Scientist: The target is a response regulator from Paracoccus, possibly just one domain of it: MMYRIMIVEDEYWTAMHLANEARDRRAIVLGPISSIEKAVKFLEGPEPPDVAILDIQLRFDEVFPLADMMREARIPFIFATGYEPEDLPERFSDVPHFVKPFMGGECIEAVLDLAAAKRAAE

The starting minibinder is: SRKEFVAYVVRLALQFVEQNPDMPEEDLNRFVGEFLTWLPALIKKLESSPEAKKRAREHLRKLLPHVKNEELRRRIREAIEELAQ

Structure prediction before any mutation:
């Protein structure tokens, strides 16, 4: 069964790298999406993602409300960031995060593990 | 593996450029520029095997003909030199 991974990232190389790793692992890529507005439309649509990768650097103030929406929808996610994650809001301290540069395969495997764990719990 | 990763990502970047020959130059330059900002940080973060460094240099040399922007070409050559150390 194929998982649906939403990738929210505006950096062309990083977006391509993650999408390629997801495709190699037979996951469906939603996006890559370069705007918070488009990400919200996916969440509100008929087929929401199973899991997401959120780039904090895209829109720092806007990504955290998106993450709150995903938590309310019970969609697991991780953060991918260009900086050390020291300043993340404490409410997200339990969320896995990857600091750029990272191995995209490790990032994709982490989100697939989250999706699988959620499905097993249901 | 971590020691082989640098060769893999440079090959991935090269393949993307080769598979998209009609990419507008602005998009090509953005992609390559982002990759070349990312790559030195990766080289510093991960220990790469001599074989991976050699393959990465080979892939970077194959990338040069696709890139017309002189600053990006200089940065590609600098990455090749860094991987030779």
């Amino acid at each position: 069964m194929m998982y649906r991974i939403m990738i929210v990232e505006d950096e062309y190389w990083t977006a391509m790298h993650l999408a390629n790793e997801a495709r190699d692992r037979r996951a469906i890529v939603l996006g890559p999406i370069s705007s918070i507005e488009k990400a919200v439309k996916f969440l509100e649509g008929p087929e929401p993602p199973d899991v997401a990768i959120l780039d904090i650097q895209l829109r720092f103030d806007e990504v955290f409300p998106l993450a709150d929406m995903m938590r309310e929808a019970r969609i697991p996610f991780i953060f991918a960031t260009g900086y050390e994650p020291e300043d993340l809001p404490e409410r997200f301290s339990d969320v896995p995060h990857f600091v750029k540069p990272f191995m995209g395969g490790e990032c994709i495997e982490a989100v697939l593990d989250l999706a699988a764990a959620k499905r097993a719990a249901e | 593996s971590r020691k082989e990763f640098v060769a893999y990502v440079v090959r991935l970047a090269l393949q993307f450029v080769e598979q998209n020959p009609d990419m507008p130059e602005e998009d090509l330059n953005r992609f390559v520029g982002e990759f070349l900002t990312w790559l030195p940080a990766l080289i510093k973060k991960l220990e790469s095997s001599p074989e991976a460094k050699k393959r990465a240099r080979e892939h970077l040399r194959k990338l040069l003909p696709h890139v017309k922007n002189e600053e990006l070409r200089r940065r590609i050559r600098e990455a090749i030199e860094e991987l030779a150390q």

All structures and outcomes here are computed rather than measured, so every effect on binding is a prediction.

What does lysine in place of Ala41 do? That alanine, in the binder's second helix, rests against the target's Pro101.

Colleague: The candidate ranks better and becomes the incumbent. Lys41 meets the same proline. Its longer chain may cover the ring more fully, but the contacts alone don't explain the gain.

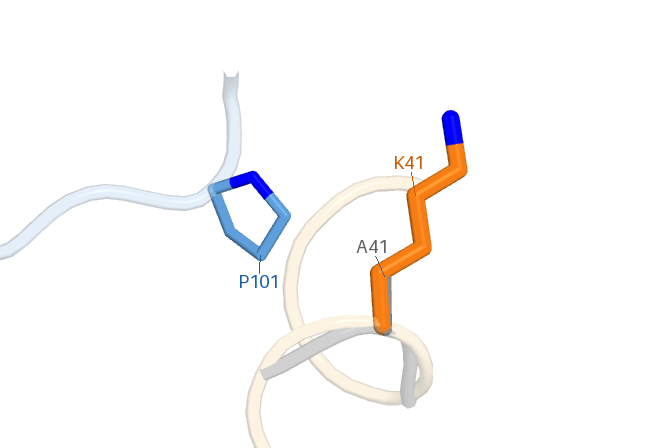
Lysine in place of Ala41 beside Pro101, with the old side chain gray, the new one orange and target residues blue. Here and below, any dashes link polar atoms that lie close in one sampled model; a bond that most other predictions lack is treated as absent in the text.

Scientist: And aspartate in place of Glu34, in the same helix? The glutamate lies against the target's Glu11 and Tyr12 and hydrogen-bonds to the backbone of Tyr12 and Trp13.

Colleague: That scores far below the incumbent. Asp34 keeps the Glu11 contact and the Tyr12 backbone bond but loses the bond to Trp13, while the binder's Trp38 shifts off the target's Trp13 and His17. The charge is unchanged, so reach probably matters.

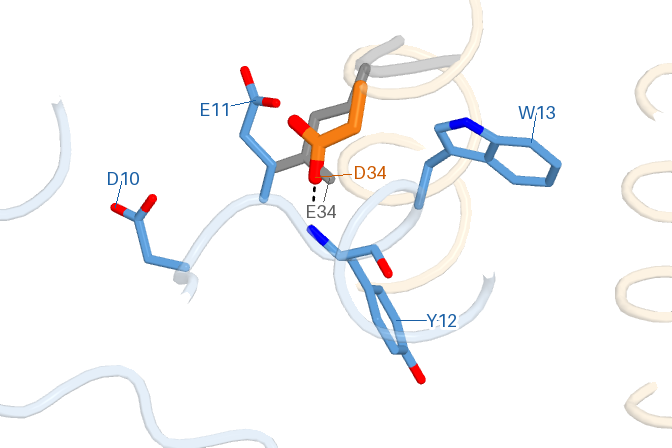
Aspartate in place of Glu34, with the target's Asp10, Glu11, Tyr12 and Trp13.

Scientist: In the binder's first helix, Phe5 touches the target's Met103. What about tyrosine there?

Colleague: The modelled interface improves, and this change carries forward. Tyr5 keeps Met103 and adds hydrogen bonds to the target's His17 and the backbone of Gly104. The hydroxyl seems to find polar partners without sacrificing the ring's packing.

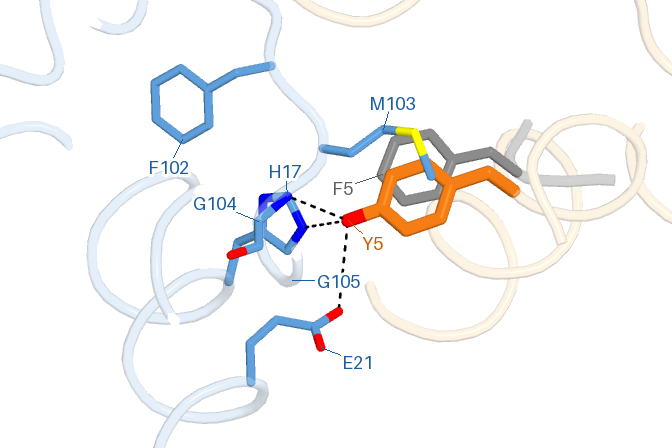
Tyrosine in place of Phe5, with target residues including His17, Glu21, Met103 and Gly104.

Scientist: How does alanine in place of Phe35 fare? This second-helix ring sits against the target's Trp13.

Colleague: It ranks far worse. Ala35 still reaches Trp13, but the binder's Ala13 loses that contact, and its Leu12 leaves the target's His17. A methyl group probably cannot fill the space the ring occupied.

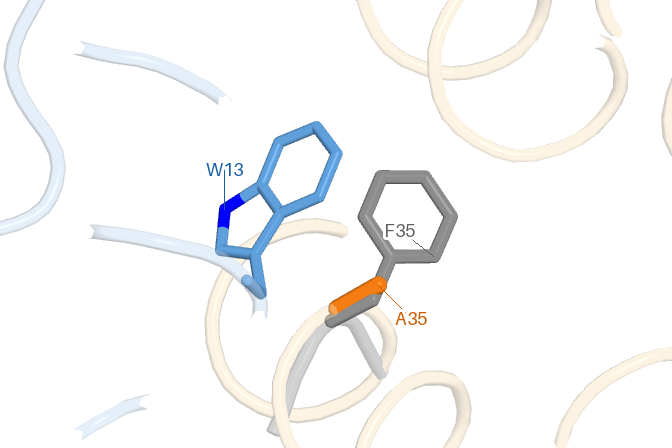
Alanine in place of Phe35, next to the target's Trp13.

Scientist: The binder's Ala13, in the first helix, also touches the target's Trp13. Suppose we have methionine in its place?

Colleague: The modelled interface deteriorates sharply. Met13 still touches the tryptophan, but the binder's Trp38 loses the target's His17 and picks up Glu11 and Lys100. That rearrangement suggests there is little room for added bulk.

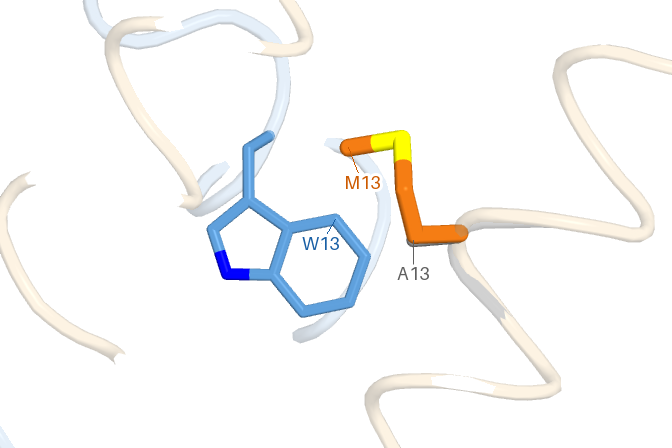
Methionine in place of Ala13, beside the target's Trp13.

Scientist: What about tryptophan in place of Leu46, which contacts the target's Met103 from the loop after the binder's second helix?

Colleague: The candidate scores far below the incumbent. Trp46 keeps the Met103 contact and little else shifts. The large ring may fit poorly, though the contacts don't account for such a drop.

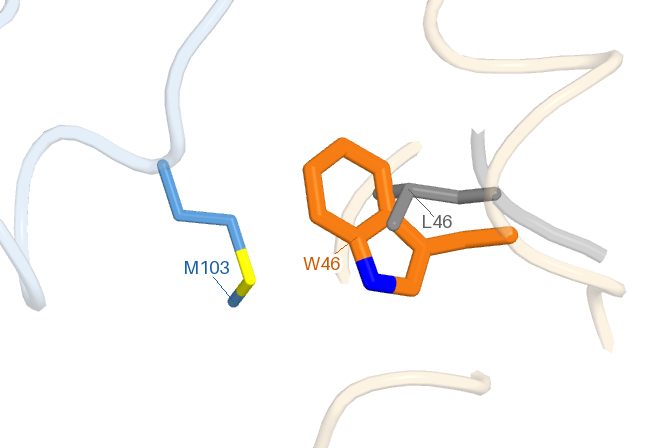
Tryptophan in place of Leu46, with the target's Met103.

Scientist: Trp38, in the binder's second helix, lies against the target's Trp13, His17 and Pro101. What happens with phenylalanine?

Colleague: It ranks better, giving a new incumbent. Phe38 keeps the same partners. Perhaps the smaller ring settles among them more easily, but the contacts don't show why.

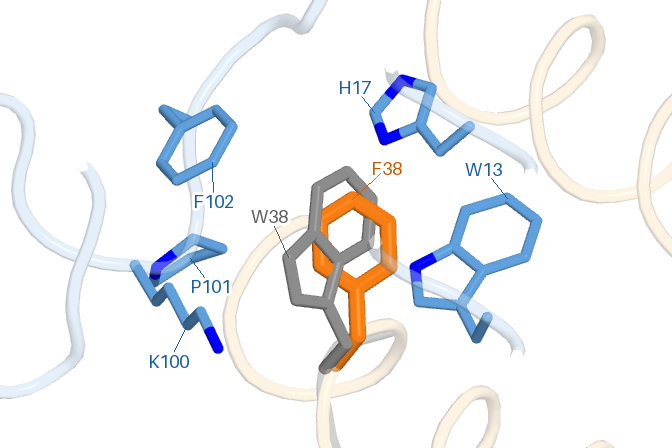
Phenylalanine in place of Trp38, with target residues including Trp13, His17 and Pro101.

Scientist: And glutamate in place of Leu64? That leucine, in the binder's third helix, has no lasting contact with the target.

Colleague: The ranking is about level, so the incumbent stays. Glu64 doesn't engage the target either, which probably explains the indifference.

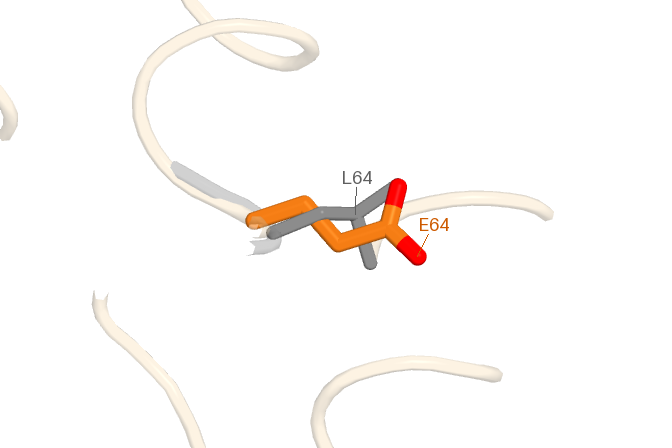
Glutamate in place of Leu64, with no target residue near enough to draw.

Scientist: Asp27, in the binder's second helix, leans on the target's Tyr12 and hydrogen-bonds to it. What does glycine do there?

Colleague: It scores much the same and isn't kept. Gly27 only grazes Tyr12, so the aspartate's hydrogen bond apparently contributes little.

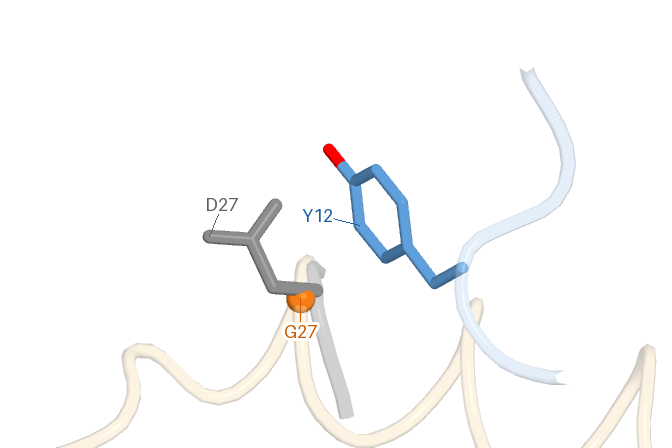
Glycine in place of Asp27, near the target's Tyr12.

Scientist: What about proline in place of Glu70, in the binder's fourth helix, where the glutamate makes no consistent target contact?

Colleague: The modelled interface is essentially unchanged, and Glu70 stays. The proline is also clear of the target. Proline can disrupt helices, but seems tolerated here.

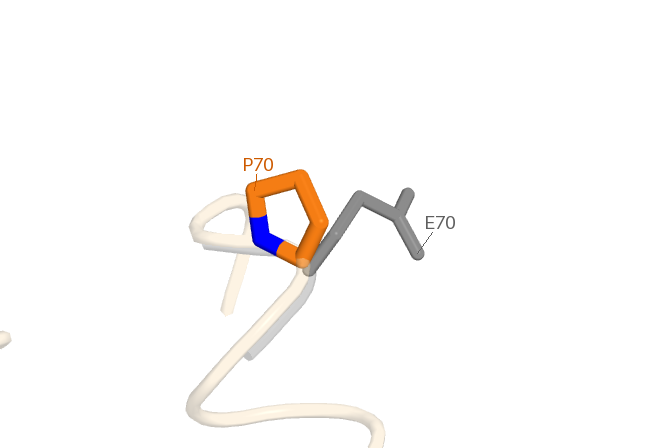
Proline in place of Glu70, with no target residue within drawing range.

Scientist: Back to the binder's Ala13, against the target's Trp13. How does valine fare?

Colleague: It ranks far worse. Val13 touches Trp13, but the binder's Leu12 loses that tryptophan and Phe38 loses the target's His17. Taken with methionine, this suggests even a modest enlargement crowds the site.

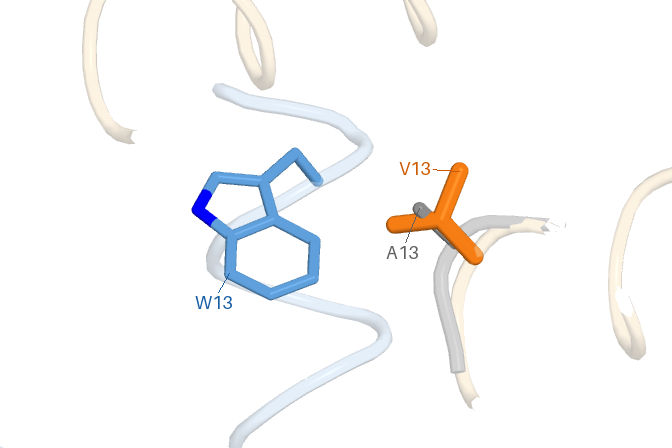
Valine in place of Ala13, beside the target's Trp13.

Scientist: And glycine in place of Phe35, whose ring meets that same tryptophan?

Colleague: The candidate falls far below the incumbent, and the complex can't be modelled reliably. As with alanine, removing the ring probably leaves a gap, and glycine may loosen the helix too.

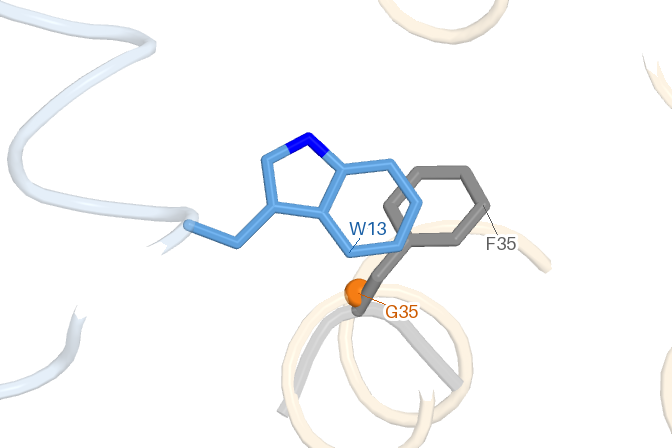
Glycine in place of Phe35, with the target's Trp13.

Scientist: Consider methionine in place of Glu34, the residue that touches the target's Glu11 and bonds to the backbone of Tyr12 and Trp13.

Colleague: That ranks far worse, with no dependable binding arrangement. Methionine has similar length but no carboxylate to accept hydrogen bonds from the backbone, so reach alone appears insufficient.

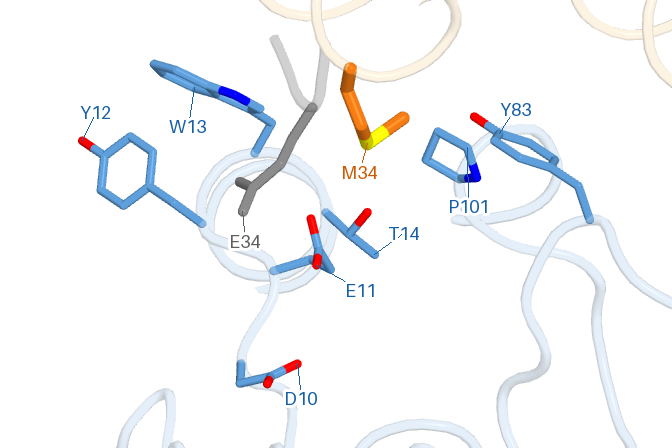
Methionine in place of Glu34, with target residues including Glu11, Tyr12 and Trp13.

Scientist: The binder's Leu12, in the first helix, spans the target's Trp13, Met16, His17 and Asn20. What about phenylalanine?

Colleague: It roughly ties with the incumbent, so leucine remains. Phe12 keeps those partners. Nearby, the binder's Val9 gains contact with His17 while Tyr5 stops resting on it, and Tyr8 loses its bond to Asn20. The site seems to accommodate either hydrophobic side chain.

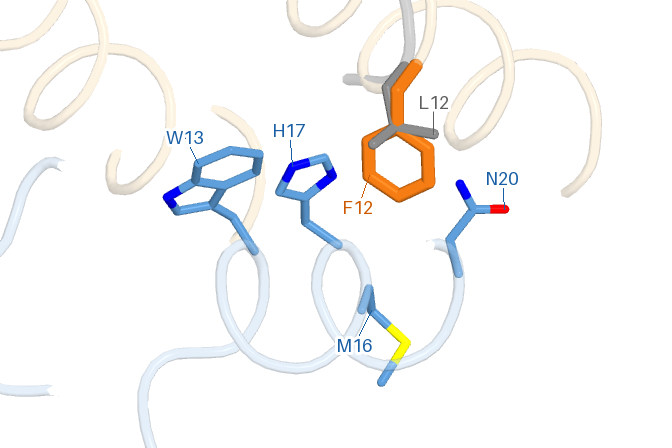
Phenylalanine in place of Leu12, with the target's Trp13, Met16, His17 and Asn20.

Scientist: What does lysine in place of Glu34 do, where the glutamate meets the target's Glu11 and the Tyr12 and Trp13 backbone?

Colleague: It scores far below the incumbent, and the binder's placement becomes uncertain. Although acidic residues lie nearby, lysine cannot accept those backbone hydrogen bonds. Together, the changes here suggest a need for both glutamate's carboxylate and its length.

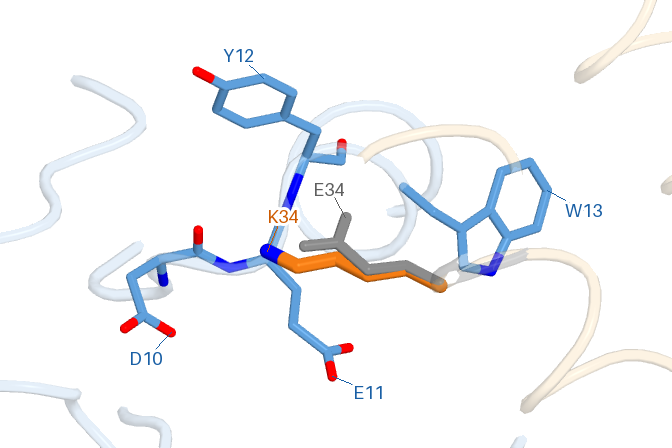
Lysine in place of Glu34, overlaid on the earlier design's pose, with the target's Asp10, Glu11, Tyr12 and Trp13.

Scientist: And tryptophan in place of Leu42, which touches the target's Pro101 from the binder's second helix?

Colleague: The modelled interface deteriorates, so the change is dropped. Trp42 reaches Trp13 as well as Pro101, but the binder's Tyr5 and Phe38 no longer rest on the target's His17, and Lys45 loses its bond to the Pro101 backbone. The extra bulk probably displaces its neighbors.

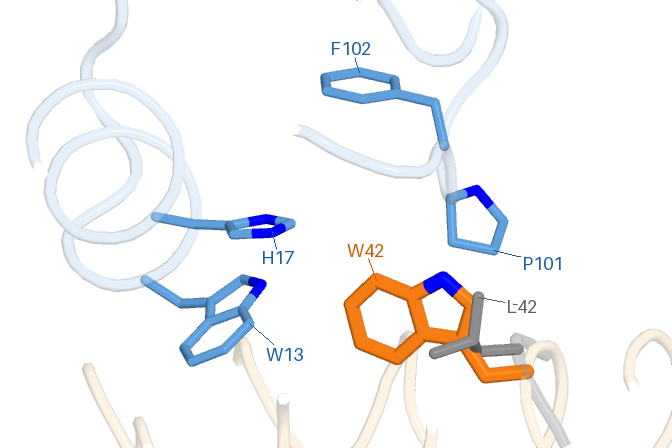
Tryptophan in place of Leu42, with the target's Trp13, His17, Pro101 and Phe102.

Scientist: Which design is best overall?

Colleague: The one combining Tyr5, Phe38 and Lys41. It ranks far better than the start, with a confidently predicted interface: SRKEYVAYVVRLALQFVEQNPDMPEEDLNRFVGEFLTFLPKLIKKLESSPEAKKRAREHLRKLLPHVKNEELRRRIREAIEELAQ

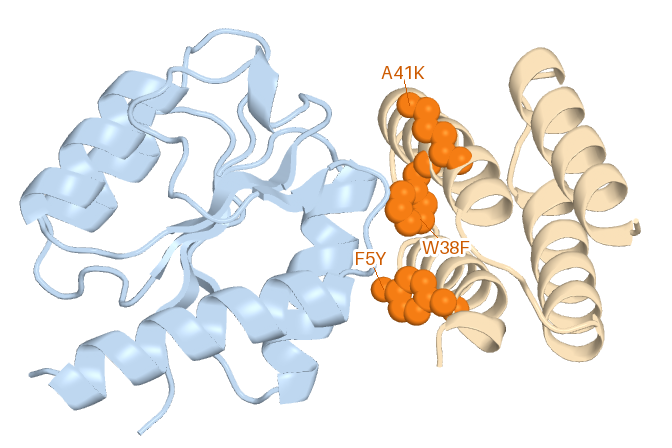
The final complex, with the target pale blue, the binder pale orange and the side chains that differ from the start as orange spheres.

Scientist: So what does this target want from a binder?

Colleague: The predictions favor a close hydrophobic fit around the target's Trp13: a small alanine at binder position 13, phenylalanines at 35 and 38, and leucine or phenylalanine at 12. They favor glutamate at 34 for the backbone of the target's Tyr12 and Trp13, and tyrosine at 5 to combine packing on Met103 with hydrogen bonds to His17 and Gly104. Lys41 and Leu42 suit the target's Pro101, and Leu46 suits Met103.

They disfavor enlarging position 13, stripping the ring from 35, putting tryptophan at 42 or 46, and shortening, neutralizing or reversing the charge of Glu34. Positions 27, 64 and 70 appear tolerant, though each has only a single change to judge by.